# Substitutions in a minibinder against a Haemophilus DUF2730 family protein

The target is a DUF2730 family protein from Haemophilus.

Target sequence: MLEIIEFLQKHWSIVMAVGGIVWTYFWLTMDSKYARKADVADLRKAIDNNEKSLSEMKGELRHLPTSQDVSELRILITEMKGKSDVLSTNIKTLNHQVALLIEKEVSKE

Starting binder sequence: SRSKAVIRRIKAKIYRLIALVQAIIENHPSPGIDPETLQEIQKLNQEILALLREARRVEAREAAREERRARGEPP

Predicted structure:
Amino acid sequence: MLEIIEFLQKHWSIVMAVGGIVWTYFWLTMDSKYARKADVADLRKAIDNNEKSLSEMKGELRHLPTSQDVSELRILITEMKGKSDVLSTNIKTLNHQVALLIEKEVSKE
Amino acid sequence: SRSKAVIRRIKAKIYRLIALVQAIIENHPSPGIDPETLQEIQKLNQEILALLREARRVEAREAAREERRARGEPP
């Protein structure tokens, strides 16, 4: 016991430096992991921005000469709209699941 | 021509965008979505819009050149 205490006192600056690095790495890893997860509000904003961009792309396509290539782009944009609708539905489901989890934690007896 | 080349680039970027959105859909009900994926989607949207506007500018320049050529004017 005393030998451990003497080691810590003798090498205090090294212990503090290593501990500080480990602590900083731990918090950066935890914050980065949680900060990289989009919440429901960020997902909804991204969907709204995506829908705006799709509408703008459709408008820009209107002013191009009709061709098979332009028609193919129009089909692809329609496919994107379909996937955006699926994503919107999935986010509504996720929002419901998150609300249930929060309600469970608040309601615990 | 150049317009077709721009359109092919747009097509490739739209395919990439579709793949990213599909990957998000397939990874649910997993918790969360990687913010880097959302950022790439936004970047692709802006790149596609920029390329569509470039395609319009190229078509407008080619139309103007054809009009001058039909009138016998130098380019």
């Amino acid at each position: 016991m005393l030998e451990i205490i003497e080691f810590l006192q003798k090498h205090w600056s090294i212990v503090m430096a290593v501990g500080g690095i480990v602590w900083t790495y731990f918090w950066l890893t935890m914050d980065s992991k949680y900060a990289r997860k989009a919440d429901v509000a960020d997902l909804r904003k991204a969907i709204d921005n995506n829908e705006k961009s799709l509408s703008e792309m459709k408008g820009e396509l209107r002013h191009l000469p009709t061709s098979q290539d332009v028609s193919e782009l129009r089909i692809l944009i329609t496919e994107m709209k379909g996937k955006s609708d699926v994503l919107s539905t999935n986010i509504k489901t996720l929002n419901h699941q998150v609300a249930l989890l929060i309600e469970k934690e608040v309601s615990k007896e | 021509s150049r317009s077709k080349a721009v359109i092919r680039r747009i097509k490739a970027k739209i395919y990439r965008l579709i793949a990213l959105v599909q990957a998000i859909i397939e990874n649910h009900p997993s918790p969360g979505i990687d913010p880097e994926t959302l950022q790439e989607i936004q970047k692709l949207n802006q790149e596609i819009l920029a390329l569509l506007r470039e395609a319009r500018r190229v078509e407008a320049r080619e139309a103007a050149r054809e009009e001058r050529r039909a009138r016998g004017e130098p380019p």

All structures and outcomes here reflect how a computer model sees the interface, and none comes from an experiment.

## Round 1: N45L

N45L, in binder helix 2, is predicted to impair binding severely. N45 hydrogen-bonds to target N50 and rests against S53 and M57, whereas the variant cannot be placed reliably. Leucine cannot form that bond, which may matter in this particular background. The starting binder remains the parent sequence.

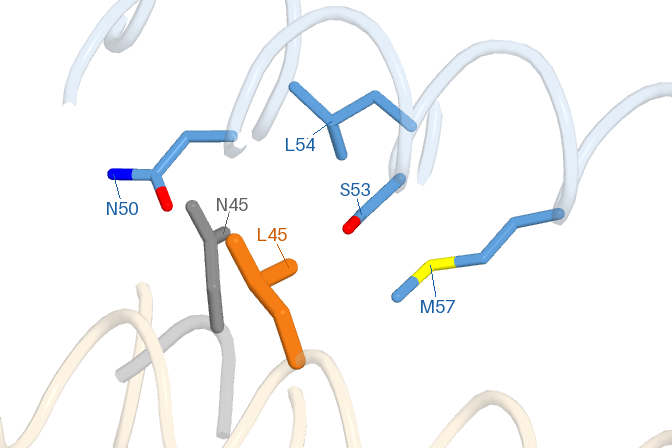
N45L beside target N50, S53, L54 and M57, with the old side chain gray, the new one orange and target residues blue. The close-ups each come from a single predicted structure, whose polar contacts are dashed; a bond that most other predictions lack is treated as absent in the text.

## Round 2: K11R + D34M

Together, K11R + D34M are predicted to improve binding. In helix 1, R11 keeps the salt bridge to target E72 and moves its packing from L76 to L73. Binder position 34 has no stable contact before or after, while binder L38 picks up target D42. Neither substitution can be credited alone, and both enter the parent sequence.

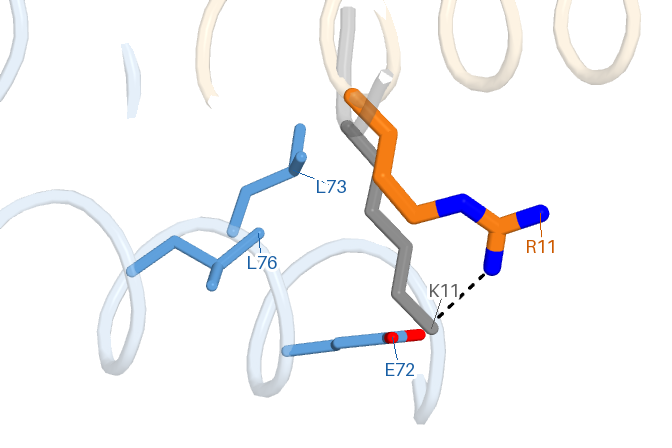
K11R with target E72, L73 and L76.

## Round 3: E59D

E59D leaves predicted binding essentially unchanged. The shorter acid still meets target P65 from helix 2, suggesting that this contact tolerates less reach, although binder L38 loses target D42. The parent sequence keeps E59.

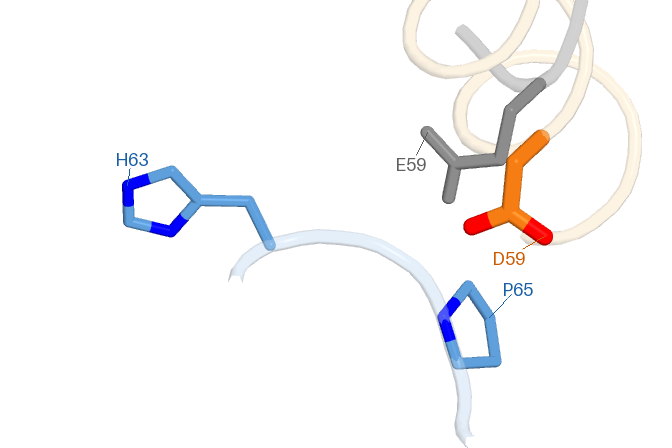
E59D near target H63 and P65.

## Round 4: I7A + L17R + L49I + R56K

I7A + L17R + L49I + R56K is predicted to impair binding and is dropped. A7 gives up target D69 and L73, and R17 gives up target M80. I49 retains its partners, while K56 keeps the salt bridge to target E60 but loses L64. The binder shifts, and its I10 leaves target L73. Reduced nonpolar packing along helix 1 is a plausible contributor.

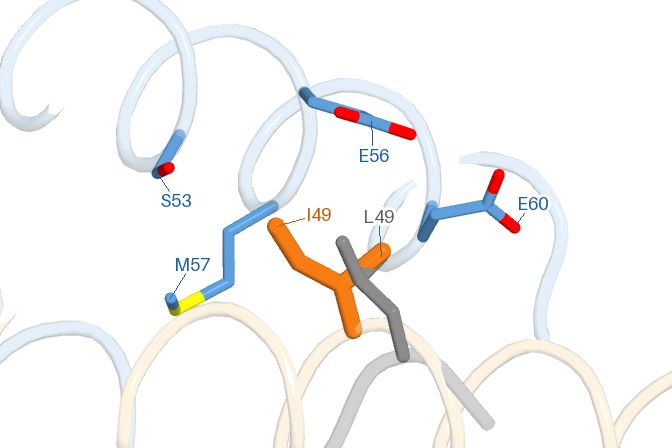
L49I with target S53, E56, M57 and E60.

## Round 5: K4R + Q22Y + I41M + E59D

K4R + Q22Y + I41M + E59D is expected to impair binding greatly, and no dependable complex emerges. In the parent sequence, which stands, Q22 hydrogen-bonds to target K83, while binder K4 and I41 only graze target D69 and N50. E59D was neutral alone, so suspicion falls on the other substitutions or the combination.

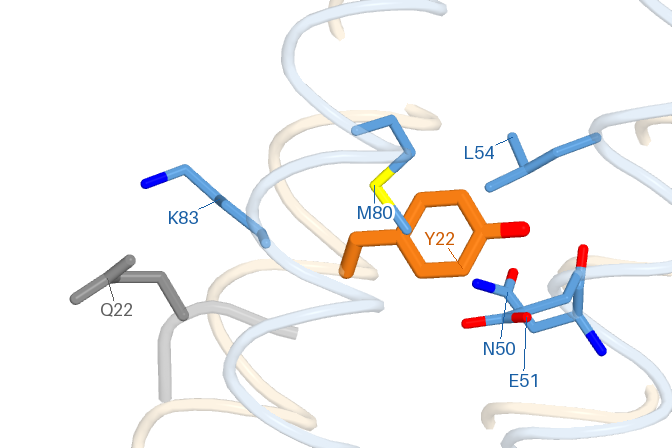
Q22Y, with the variant overlaid on the earlier pose, showing target N50, M80 and K83.

## Round 6: P35L

P35L is predicted to improve binding substantially. Proline has no lasting contact here, near the start of helix 2, but leucine lies against target D42 and L43. Neighbouring binder M34 now reaches target L43 and I91, though binder I25 loses target L87 and binder L38 loses target D42. The benefit probably comes from a hydrophobic cluster forming around target L43. L35 joins the parent sequence.

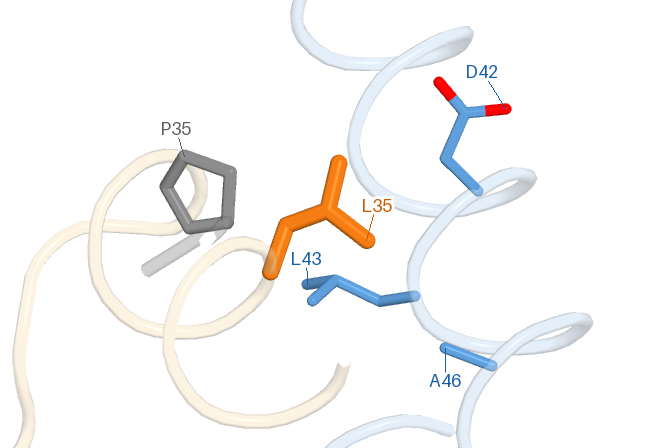
P35L with target D42, L43 and A46, the old binder overlaid on the new pose.

## Round 7: N45H + R56G

N45H + R56G is predicted to impair binding sharply and is not kept. H45 preserves the hydrogen bond to target N50 and extends its packing to L54 and M80. G56 loses the salt bridge to target E60 and the contact with H63, and only brushes L64. Glycine also tends to destabilize helices, making it the likelier cause, though it is not tested alone.

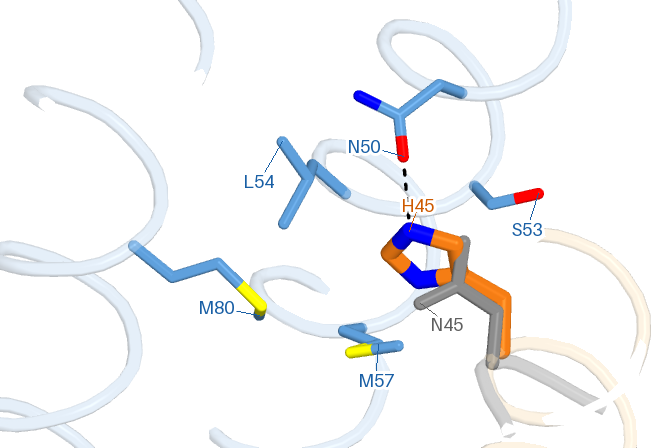
N45H among target N50, S53, L54, M57 and M80.

## Round 8: R2E + R11K

With R2E + R11K, predicted binding holds level. Binder position 2 makes no regular contact in either form. K11 maintains the salt bridge to target E72 and touches L73 and L76, so either long cation seems to serve. The parent sequence is unchanged.

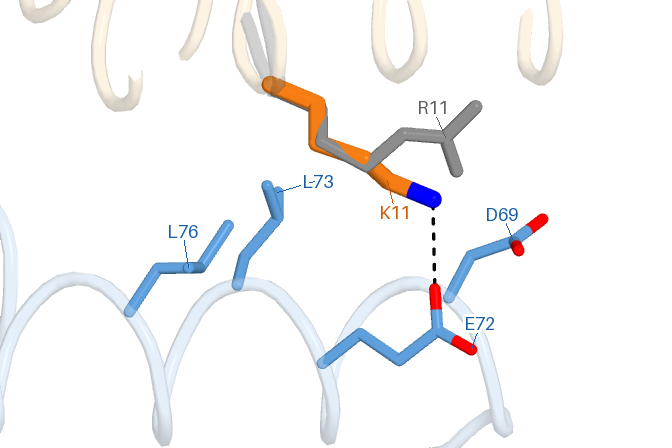
R11K with target D69, E72, L73 and L76.

## Round 9: L17V + I18R + M34I + N45Y

L17V + I18R + M34I + N45Y makes little difference to predicted binding and is not adopted. V17 nearly withdraws from target M80, and I34 loses target I91, but R18 forms a salt bridge with target E79. Y45 trades the hydrogen bond to target N50 for broader packing, while binder L38 and Q42 gain hydrogen bonds with that residue. Gains and losses may cancel.

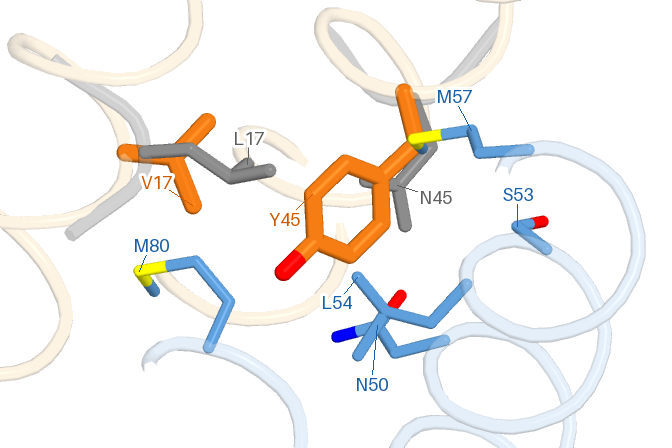
N45Y and L17V with target N50, S53, L54, M57 and M80.

## Round 10: L17F + Q22D + P31L + L38I

The prediction for L17F + Q22D + P31L + L38I is about even with the parent sequence, which stays. F17 spans target M80 and N50, and D22 replaces the hydrogen bond to target K83 with a salt bridge. L31 meets target R36 instead of D39, while I38 loosens the contact with target A46. The larger ring and new charge pair bring no net advantage in this combination.

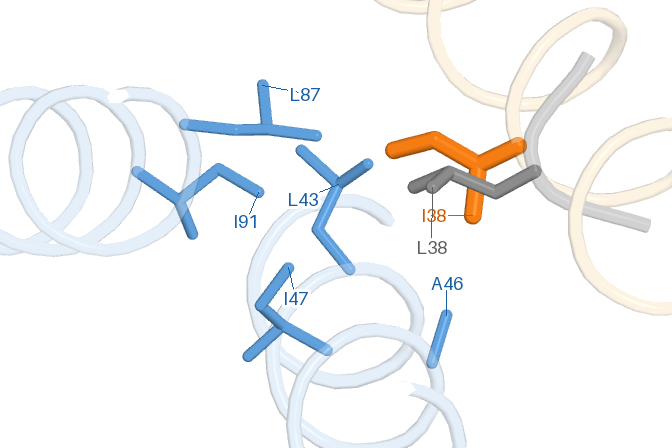
L38I near target L43, A46 and I91.

## Round 11: I10K + R11K + I48N + R56G

I10K + R11K + I48N + R56G is predicted to impair binding heavily, leaving no trustworthy bound arrangement. Polar side chains replace the isoleucines that cover target L73 and M57, and glycine removes the arginine paired with target E60. Any of these could contribute, whereas R11K was tolerated earlier. The set is discarded.

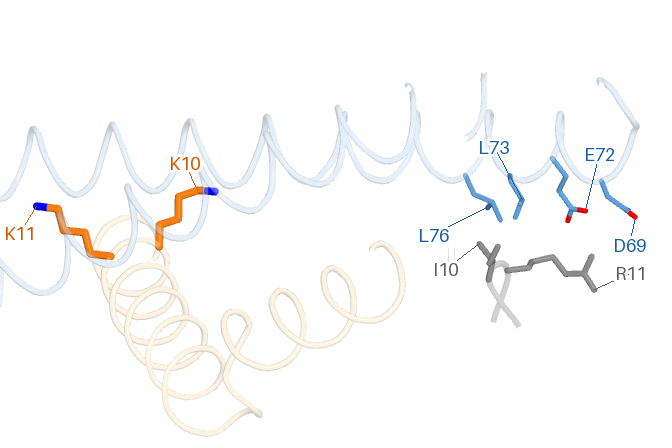
R11K and I10K, overlaid on the earlier pose, with target D69, E72, L73 and L76.

## Round 12: L52K

On its own, L52K is predicted to impair binding drastically. L52 in helix 2 nestles against target M57, E60 and L61, and the variant has no reliable placement. Burying a charge beside methionine and leucine probably costs more than the nearby glutamate could repay. The parent sequence retains L52.

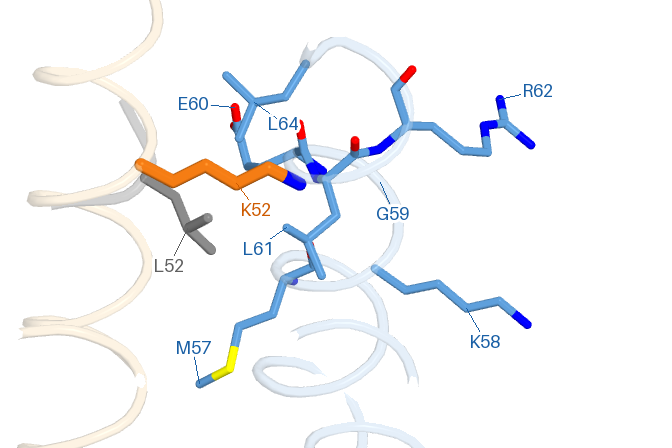
L52K, overlaid on the earlier pose, with target M57, E60, L61 and L64.

## Round 13: P31K + Q42V + L49R + L52T

P31K + Q42V + L49R + L52T is expected to impair binding severely and is set aside. The model is too uncertain to give new contacts. In the parent sequence, P31 touches target D39, Q42 hydrogen-bonds to target S53, and both leucines cover target M57. Disrupting that cover is a reasonable explanation, consistent with L52K.

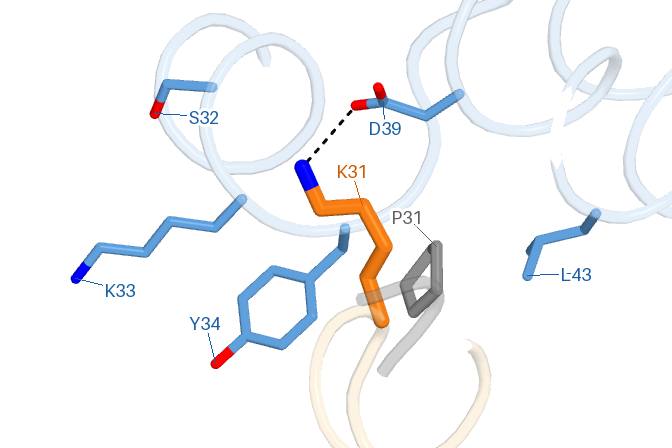
P31K with target S32, K33, Y34, D39 and L43.

## Round 14: I7D + I18Y + L49I + L52N

A large impairment of binding is predicted for I7D + I18Y + L49I + L52N, with no credible complex. D7 puts an acid where isoleucine met target D69 and L73, and Y18 adds bulk at a position facing target E79, M80 and K83. L49I is conservative, but N52 is another polar replacement for the leucine on target M57. These effects cannot be separated, and the parent sequence stands.

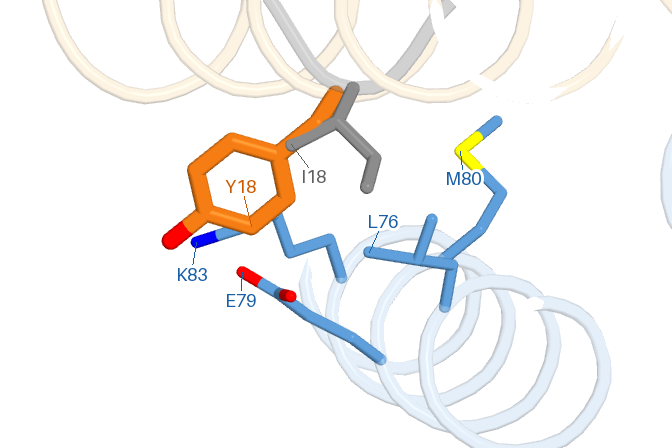
I18Y, overlaid on the earlier pose, with target L76, E79, M80 and K83.

## Round 15: L17V

L17V alone is neutral for predicted binding. Valine still reaches target M80, so a smaller hydrophobic residue appears sufficient. Binder V21 loses target M80, while binder Q46 gains a hydrogen bond to target S53. The parent sequence does not change.

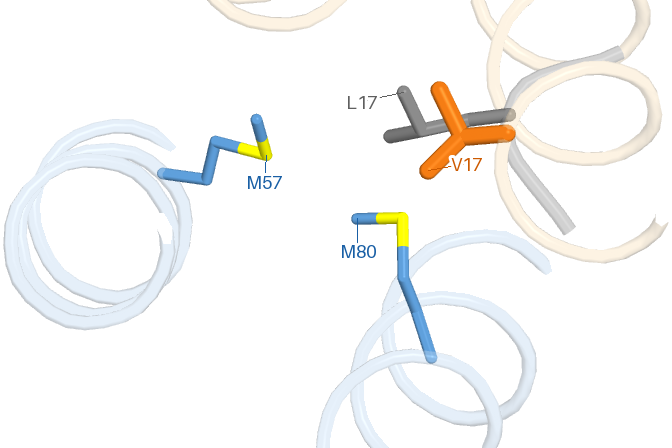
L17V with target M57 and M80.

## Round 16: I18L + P31D + M34R + R56A

I18L + P31D + M34R + R56A is predicted to impair binding greatly and is rejected. L18 keeps the same partners, but D31 leaves target D39, perhaps through charge repulsion, and R34 abandons target L43 and I91. A56 forfeits the salt bridge to target E60 and scarcely reaches H63 or L64. Weakening two widely separated parts of helix 2 may account for the result.

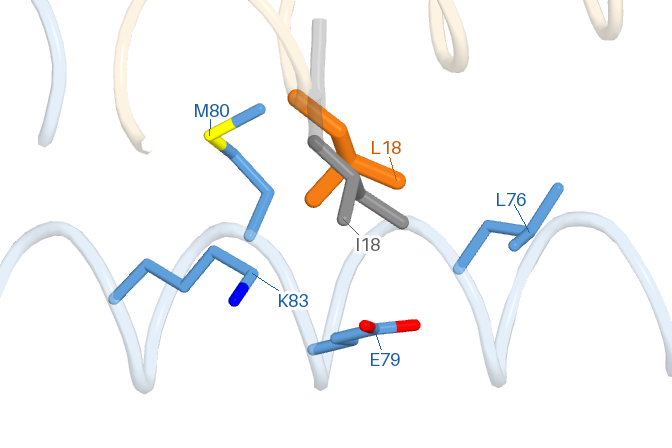
I18L with target L76, E79, M80 and K83.

## Round 17: R11K + L17V + V21Q + E59M

R11K + L17V + V21Q + E59M is predicted to improve binding and becomes the parent sequence. Q21 hydrogen-bonds to the backbone of target M80, which a valine side chain cannot do, and adds packing against L87. K11, V17 and M59 maintain contacts with target E72, M80 and P65, respectively. Elsewhere, binder Q42 gains a hydrogen bond to the backbone of target N50, while binder N45 loses its bond to that residue. Q21 offers an appealing explanation, but no variant isolates it.

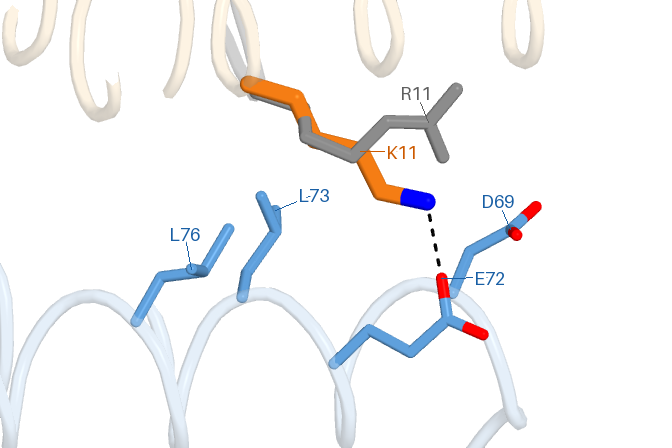
R11K beside target D69, E72, L73 and L76.

## Round 18: N45L + P75G

N45L + P75G leaves predicted binding about the same and is not carried forward. L45 keeps target S53 and M57 and adds N50, L54 and M80, while the binder's terminal residue remains unengaged. The contrast with round 1 suggests that context matters: N45 now has no hydrogen bond to lose, and contacts added elsewhere may steady the complex.

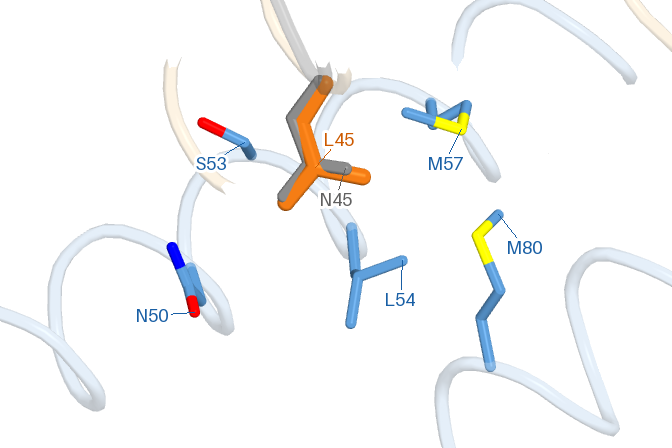
N45L among target N50, S53, L54, M57 and M80.

## The resulting design and what the target wants

The best design is the round 17 variant, predicted to bind far better than the start. It carries L17V + V21Q + D34M + P35L + E59M, with position 11 back to lysine.

Final binder sequence: SRSKAVIRRIKAKIYRVIALQQAIIENHPSPGIMLETLQEIQKLNQEILALLREARRVMAREAAREERRARGEPP

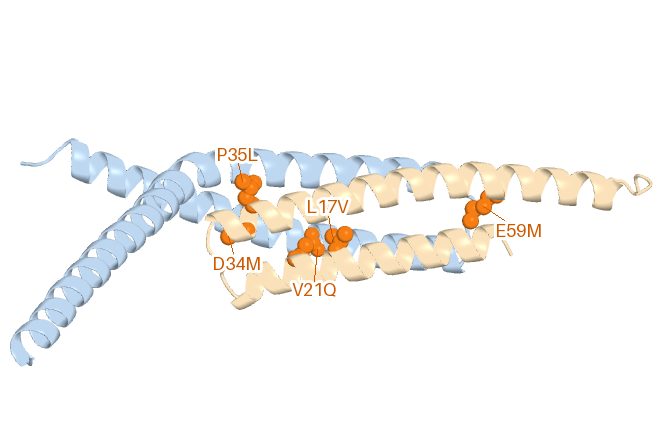
The whole final complex, with the target pale blue, the binder pale orange and side chains that differ from the start as orange spheres.

The predictions favor an extended, largely hydrophobic face across both binder helices. On helix 1, I7, I10, I14, V17, I18 and I25 cover the target strip from L73 through M80 to L87. On helix 2, M34 and L35 gather around target L43, and binder I48, L49 and L52 cover target M57. The leucines at 35 and 52 have the clearest support, because each is tested alone.

Around that face, the favored binder has lysine or arginine at 11 for target E72, glutamines at 21 and 22 for the target M80 backbone and K83, and Q42 for target N50 and S53. Its R53 pairs with target E60, and its R56 lies along target H63 and L64.

The predictions argue against charged or polar replacements at binder position 52. They also disfavor replacing R56 or putting charges at 7, 10, 17 or 34, although that evidence comes only from combined substitutions. Binder position 17 accepts several hydrophobic sizes, while position 45 needs checking in each new background, since broader packing there does not by itself ensure better predicted binding.